# Tracing mutations in a minibinder against a Paenibacillus DUF1934 protein

The starting design was a 71-residue minibinder whose three helices lay against a surface made mostly of strands on its target, a DUF1934 domain-containing protein from Paenibacillus. All structures and binding effects described here were computed, not measured.

Target sequence: MTDKRTVELHIVSETGGERIERRVKADLYDKAGDVYLRYNEEESQLGRTVTTVKIGDKQLRIIRHGDTRSEQTFIPSQRLRGYYETAQGAMELYTETKQLRIKLQEQPASVTWRYDLYVSGDYAGRYKLTMTMFDV

Starting binder: MLTETEIYERMLKRARAAIEGAKTPYEAFKITIMFLIKLDWAGGDDQEKKAETRQEILDIYYKRVAELEAQ

Folding the sequences together gives this model.
């Protein structure tokens, strides 16, 4: 049984000394014991990209489908392979997760993670992401 | 604090400088992907402007690859 509700998702990203905040409406639902968030990442006359966030037991997966396709998995203390695919081709990603903090029992619920990103073997930066879910 | 438009403009300026400095088509593509990943986490209120910024980054990439393949 899948119950779906709308939340206001606050996303804070920090990389390269810059902090960017955004707010987006997302569908939140449970499936097979995991929590999912789904929102429109990008929408234009020619297409759109939808982002799905899977919050599992001590792991997080970010999946994008649309004009770009990507998948990244975050597990504490692990360096995991992902991909980023465009019409021009695909690149292998690696994410080395330093911290993953999942607080689904708190109000508001949140997920915070920190990682190093590698694109085709080259260091591409250090990221900190926080997602906070507010009922609407 | 930067507006969403200022964030996209700064990102585009940085992407242009980095892609135009690429020495091979493969390097240009790798740099482009790095900026597309950054764009994925930026903004979202103005989805049309975000899509325009993505296309501008891709156009810079196409132009750079054409230059590199001509020489």
């Amino acid at each position: 049984m899948t119950d779906k509700r709308t939340v206001e998702l606050h996303i804070v990203s920090e990389t390269g000394g810059e902090r960017i905040e955004r707010r987006v409406k997302a569908d939140l639902y449970d499936k097979a014991g995991d929590v999912y968030l789904r929102y429109n990442e990008e929408e234009s006359q020619l297409g759109r990209t939808v982002t799905t966030v899977k919050i599992g037991d001590k792991q997080l997966r970010i999946i994008r489908h649309g004009d770009t396709r990507s998948e990244q998995t975050f597990i504490p203390s692990q360096r995991l392979r992902g991909y980023y695919e465009t019409a021009q081709g695909a690149m292998e990603l690696y994410t080395e997760t330093k911290q993953l903090r999942i607080k689904l029992q708190e109000q508001p619920a949140s997920v915070t993670w920190r990682y190093d990103l590698y694109v085709s073997g080259d260091y591409a930066g250090r990221y900190k992401l926080t997602m906070t879910m507010f009922d609407v | 604090m930067l507006t969403e438009t200022e964030i996209y403009e700064r990102m585009l300026k940085r992407a242009r400088a980095a892609i135009e400095g690429a020495k091979t088509p493969y390097e240009a593509f790798k740099i482009t992907i790095m900026f597309l990943i950054k764009l994925d986490w930026a903004g979202g209120d103005d989805q049309e402007k975000k899509a325009e910024t993505r296309q501008e980054i891709l156009d810079i990439y196409y132009k750079r690859v054409a230059e590199l393949e001509a020489q």

Helix 2 supplied the core of the interface. Its F29, I33 and I37 covered a patch around target M91, Y84 and L117, while its W41 sat among target I11, W113, Y127, L129 and M131. On the flanks, helix 1 formed salt bridges with target E18, and helix 3 with target E41 and E42.

Each candidate was made by mutating the incumbent, the best binder design up to that point.

## R10Y and K50R

Binder R10 had formed a salt bridge with target E18, and binder K50 another with target E41. Together, R10Y and K50R loosened the predicted grip, so the starting design stayed.

The tyrosine offered E18 only a hydrogen bond, while the new arginine kept the bridge to E41 but remained near the positive target R22. Lost attraction or a poorly placed charge may have contributed.

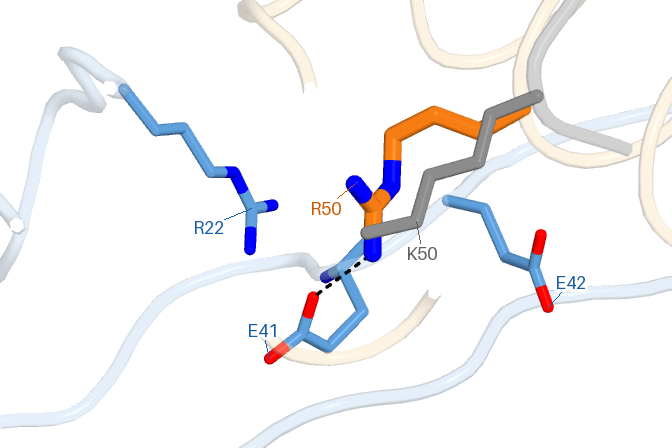
K50R with target R22, E41 and E42, showing the old side chain in gray, the new one in orange and target residues in blue. The close-ups each come from a single predicted structure, whose polar contacts are dashed; the text follows the consensus of the predictions, so the two can differ.

## I33L and R54M

Binder I33 had touched target Y84, M91 and V119, while binder R54 made a salt bridge with target E42 and a hydrogen bond with Y84. The sequence containing I33L and R54M was predicted to bind more loosely and was dropped.

Leucine no longer reached V119, and methionine exchanged both polar links for contact with target L46. Either loss could have mattered.

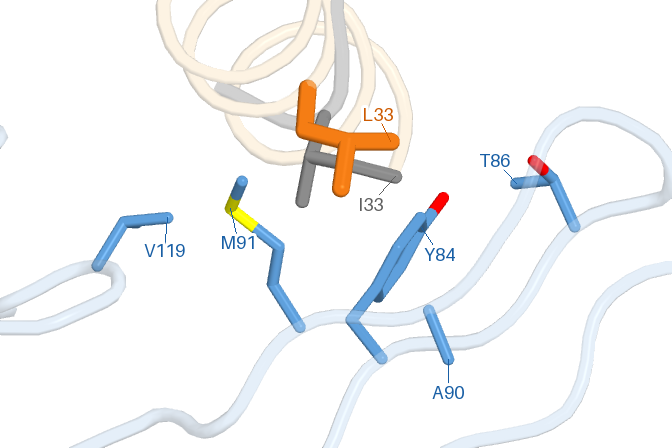
I33L among target Y84, T86, A90, M91 and V119.

## G43N and E48V

The backbone of binder G43, in the loop after helix 2, had hydrogen-bonded to target R22; binder E48 only grazed target E43. With G43N and E48V swapped in, modelled binding ended up much like that of the incumbent, which stayed.

Asparagine hydrogen-bonded to target R22 and E41, and valine met target L46. Backbone hydrogen bonds disappeared elsewhere, perhaps offsetting these gains.

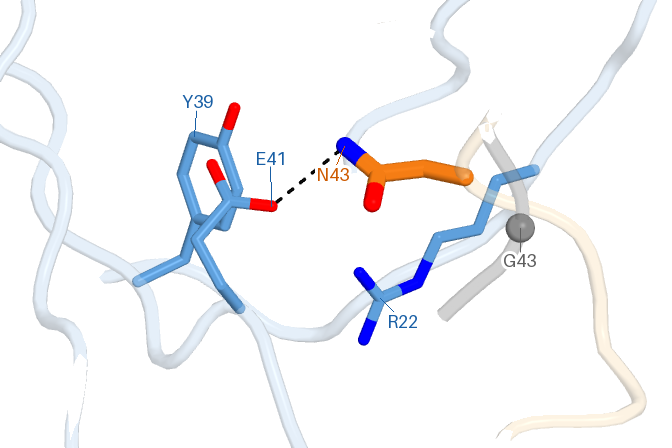
G43N beside target R22, Y39 and E41.

## I37K and G43D

Binder I37 had nestled against target Y84, L93 and L117, with binder G43 bonded to target R22. The candidate bearing I37K and G43D fell far short of the incumbent in predicted binding.

It could not be placed reliably on the target, so its contacts were unknown. Burying lysine's charge in a hydrophobic patch was a plausible cause, though the aspartate may also have hurt.

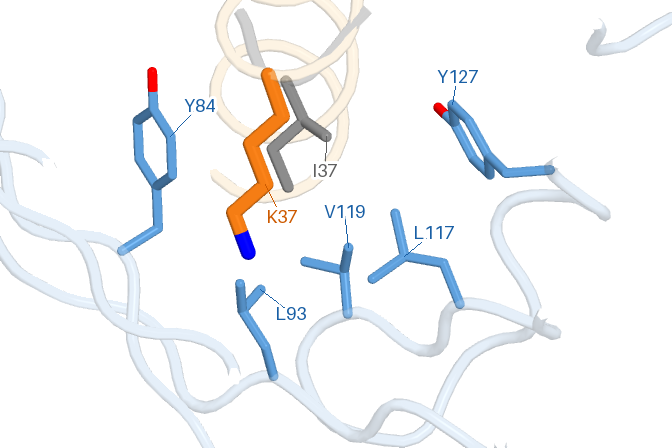
I37K laid onto the earlier design's pose, with target Y84, L93, L117, V119 and Y127.

## L36M and E48H

Binder L36 had leaned on target Y84, and binder E48 lay at the fringe near target E43. Swapping in L36M and E48H left predicted binding about equal, and neither was kept.

Methionine preserved the Y84 contact, as a similarly sized hydrophobic residue might. Histidine found no steady partner, suggesting that binder position 48 contributed little.

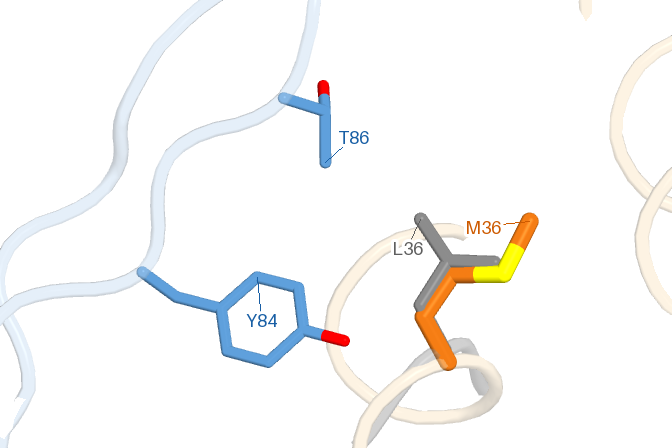
L36M beside target Y84 and T86.

## Y26F

Binder Y26, early in helix 2, had touched target M91 and hydrogen-bonded to target S120. Carrying Y26F, the binder was predicted to bind like the incumbent, which was retained.

Phenylalanine kept the M91 contact but lacked the hydroxyl needed for the hydrogen bond. That bond was apparently dispensable, perhaps because water could replace it.

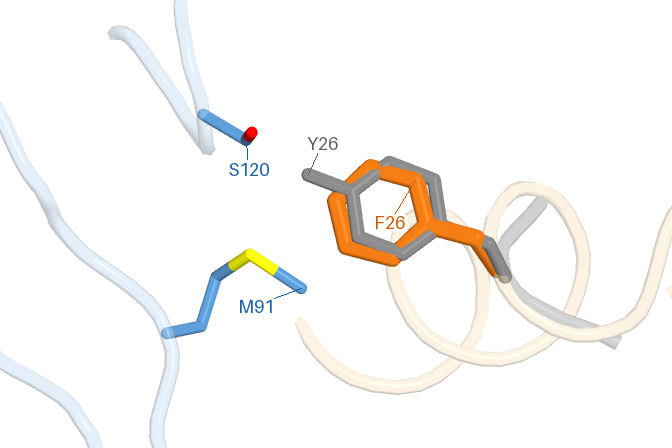
Y26F with target M91 and S120.

## F29M and G44A

Binder F29 had spanned target Q88, G89 and M91, while binder G44 just brushed target R22. F29M and G44A greatly loosened the predicted grip and were discarded.

Methionine touched only M91. Alanine remained marginal, but the neighboring binder G43 lost its bond to R22. Poorer coverage or a less flexible loop could have explained the drop.

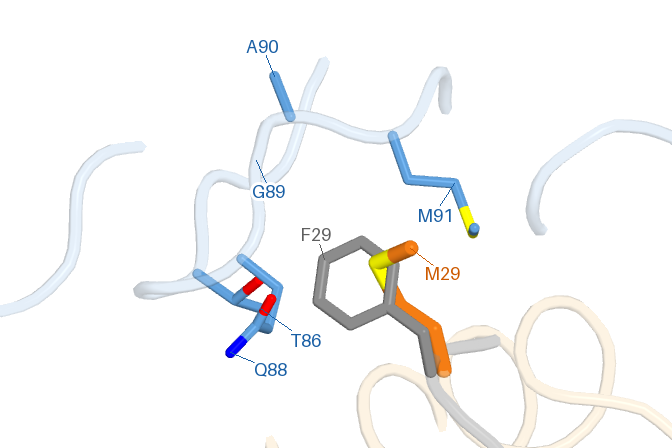
F29M against target T86, Q88, G89, A90 and M91.

## Q47K

Binder Q47, in helix 3, had touched target E42 and hydrogen-bonded to the backbone of target E43. The sequence containing Q47K bound with essentially unchanged predicted tightness and was not adopted.

Lysine lay along target N40 through E43 but formed no salt bridge. Simply bringing a positive charge near these acidic residues seemed insufficient.

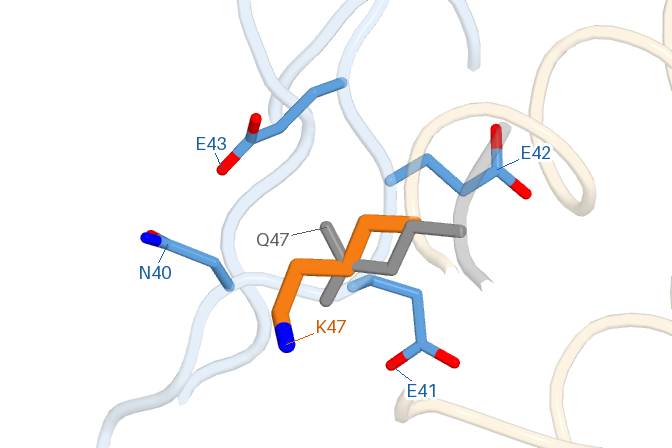
Q47K alongside target N40, E41, E42 and E43.

## D40Y and Q47L

Binder D40 had made a salt bridge with target R64 and a hydrogen bond with target Y84; binder Q47 met target E42 and E43. With D40Y and Q47L, the candidate ended up a weaker predicted binder and was set aside.

Tyrosine found hydrogen bonds to target Y39 and T51 but gave up the bridge and the Y84 bond, while leucine scarcely reached E42. The new links probably failed to repay those lost.

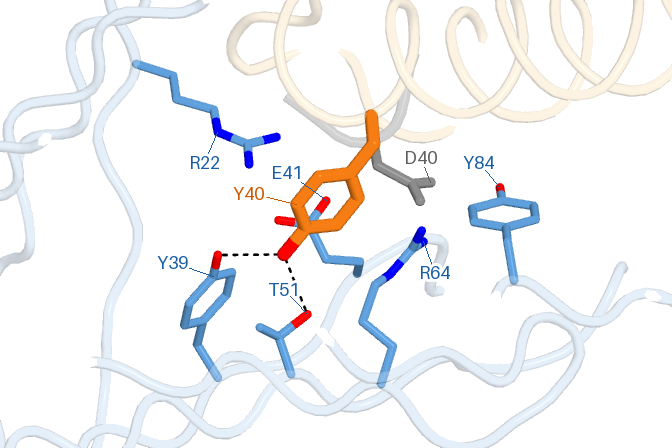
D40Y among target R22, Y39, E41, T51, R64 and Y84.

## F29L

The ring of binder F29 had rested on target Q88, G89 and M91. The binder bearing F29L outperformed the incumbent in predicted binding and replaced it.

Leucine kept the same partners, and binder L58 gained contact with Q88, although some contacts elsewhere disappeared. A compact, branched side chain may have fitted better than a rigid ring while covering more of this surface than methionine had. The contacts alone did not settle the reason.

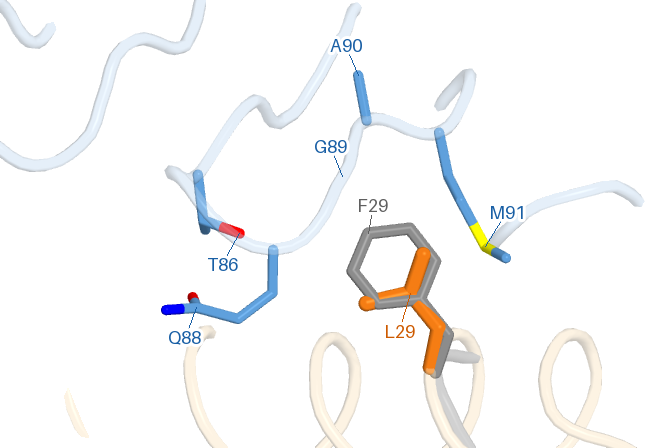
F29L against target T86, Q88, G89, A90 and M91.

## Y61H

Binder Y61, in helix 3, had lain against target Q88. Swapping in Y61H left a roughly equal predicted binder, so the F29L design stayed.

Histidine still touched Q88, suggesting that a smaller ring sufficed. Other binder residues lost links to Q88, while new contacts formed with target T86 and V119.

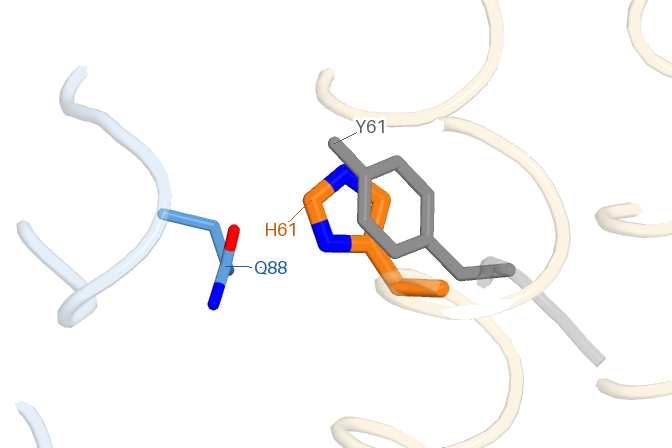
Y61H beside target Q88.

## L29A and M34I

Binder L29 had covered target Q88, G89 and M91, and binder M34 had met target V119, D122 and A124. Carrying L29A and M34I, the binder was predicted to bind worse than the incumbent.

Alanine made only a backbone hydrogen bond to Q88, and isoleucine lost D122. Both side chains were shorter, so reduced surface coverage was a likely cause.

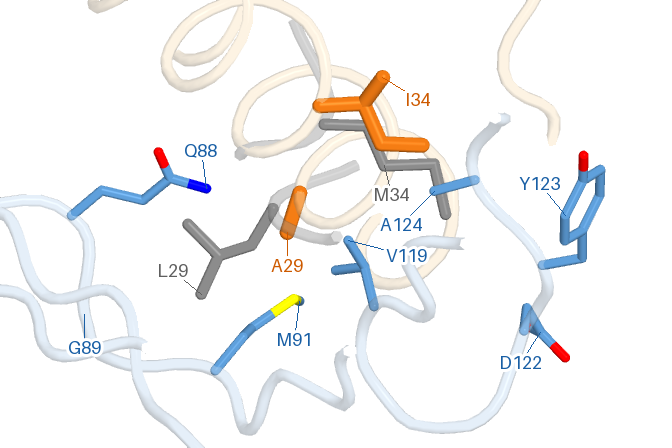
M34I and L29A with target Q88, G89, M91, V119, D122, Y123 and A124.

## L36V and K38I

Binder L36 had contacted target Y84, whereas binder K38 only skirted target T15, A124 and Y127. L36V and K38I sharply loosened the modelled grip and were rejected.

Valine kept Y84 and isoleucine met Y127, but binder W41 lost contact with target I11 and W113. Both new residues branch close to the backbone, which helices tend to disfavor, and may have disturbed how helix 2 seated its tryptophan.

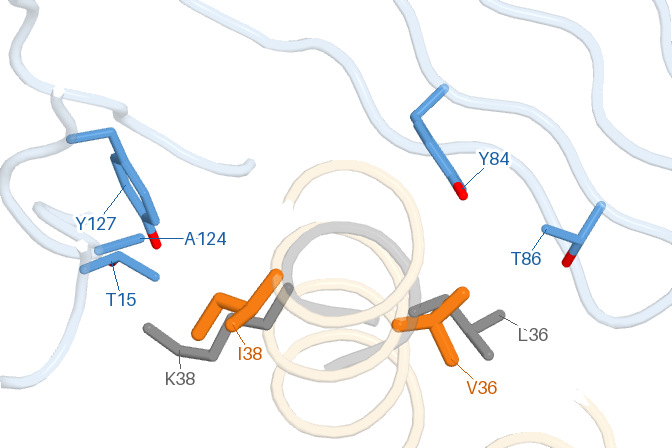
K38I and L36V with target T15, Y84, T86, A124 and Y127.

## K38H and G43S

Binder K38 had made only glancing contact with target T15, A124 and Y127, as had binder G43 with target I20 and R22. The sequence containing K38H and G43S was predicted to bind more tightly, and both joined F29L in the incumbent.

Histidine settled against T15 and hydrogen-bonded to Y127, while serine remained peripheral. A polar ring plausibly suited these hydroxyl-bearing neighbors, but neither mutation was tested alone.

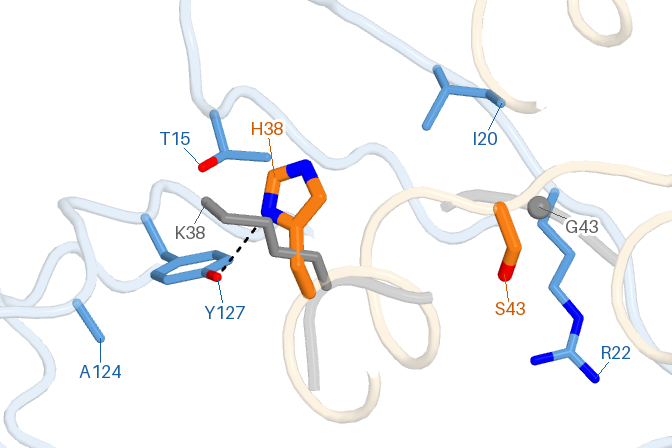
K38H and G43S with target T15, I20, R22, A124 and Y127.

## K30S

Binder K30 had stretched across target M91, S120 and D122, forming a salt bridge with the last. With K30S swapped in, the candidate ended up a weaker predicted binder, so lysine stayed.

Serine retained only M91. This single mutation suggested that lysine's reach, its charge or both were useful here.

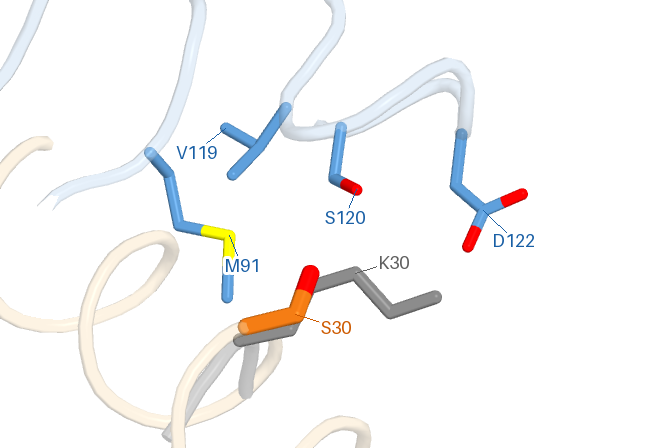
K30S near target M91, V119, S120 and D122.

## L2A

Binder L2, near the amino terminus, had touched target E18. The candidate bearing L2A performed like the incumbent in the predictions and was not carried forward.

Alanine hardly reached E18. A hydrophobic contact between a chain end and a charged residue was probably worth little.

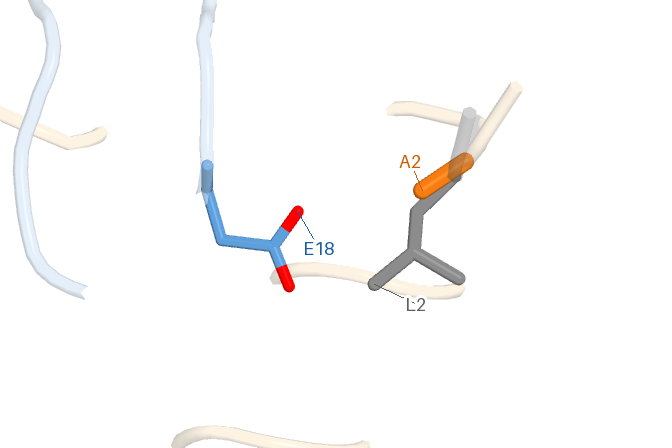
L2A beside target E18.

## R10H and I37V

Binder R10 had paired with target E18, and binder I37 had contacted target Y84, L93 and L117. Swapping in R10H and I37V left predicted binding about the same, and the incumbent stood.

Histidine lost the salt bridge and valine lost L93, while binder D40 regained its bridge to target R64, possibly compensating. The E18 bridge thus looked dispensable here, cautioning against blaming its loss alone for the result of R10Y with K50R.

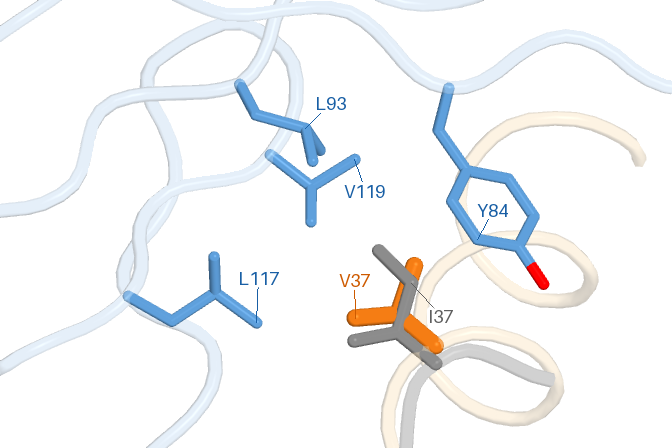
I37V among target Y84, L93, L117 and V119.

## R54Q

In this incumbent, binder R54 only brushed target T68 and Y84. Carrying R54Q, the binder was predicted to bind like the incumbent and did not displace it.

Glutamine hydrogen-bonded to target S44 and touched target L46. Arginine's original bridge to target E42 was already gone, so there was presumably little to lose.

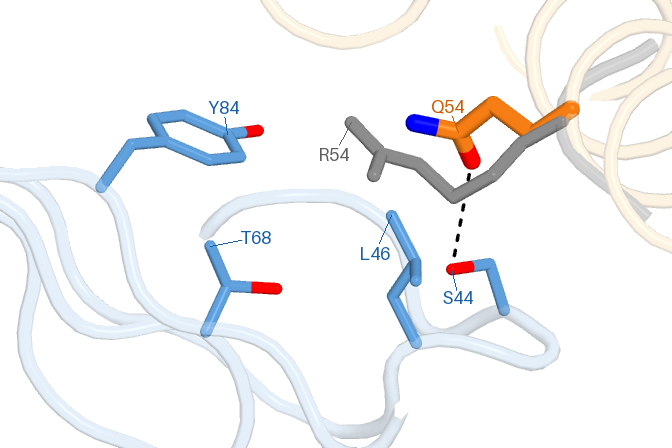
R54Q with target S44, L46, T68 and Y84.

## The final design

The best design carried F29L, K38H and G43S. It was predicted to bind far better than the start, with a confidently modelled interface.

Final binder: MLTETEIYERMLKRARAAIEGAKTPYEALKITIMFLIHLDWASGDDQEKKAETRQEILDIYYKRVAELEAQ

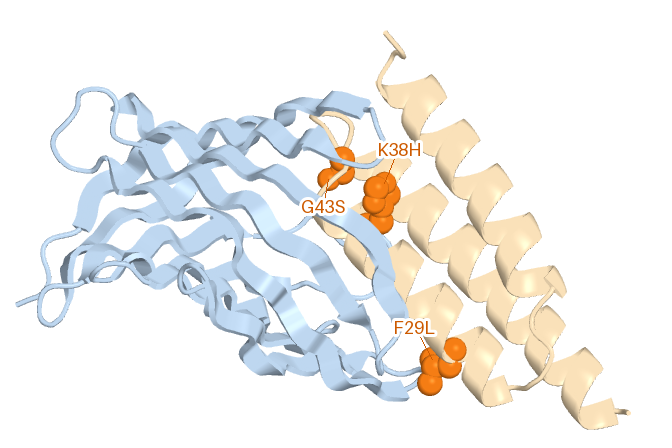
The final complex, with the target in pale blue, the binder in pale orange and the side chains changed by F29L, K38H and G43S as orange spheres.

## What this target wants from a binder

The predictions favored an interface carried by helix 2, with hydrophobic side chains at binder positions 29, 33, 34, 36 and 37 covering the region around target Y84, M91, L117 and V119. Leucine did best of the residues tried at 29. Binder W41 occupied a neighboring aromatic and aliphatic pocket, though it was never mutated to test its importance.

Around that core, the predictions favored lysine at binder position 30, reaching target D122, and histidine at 38, beside target T15 and Y127, together with serine at 43. Aspartate at binder position 40 also looked worth keeping near target R64 and Y84. Binder positions 2, 26, 47, 54 and 61 each tolerated a single substitution without benefit.

The clearest change to avoid was cutting binder K30 back to serine. Paired mutations also warned, with less certain blame, against charge at binder position 37, alanine or methionine at 29, a bulky ring at 40, replacing the loop glycine at 44, and combining valine at 36 with isoleucine at 38. Across these candidates, a close fit along helix 2 appeared to matter more for predicted binding than extra contacts at the edges.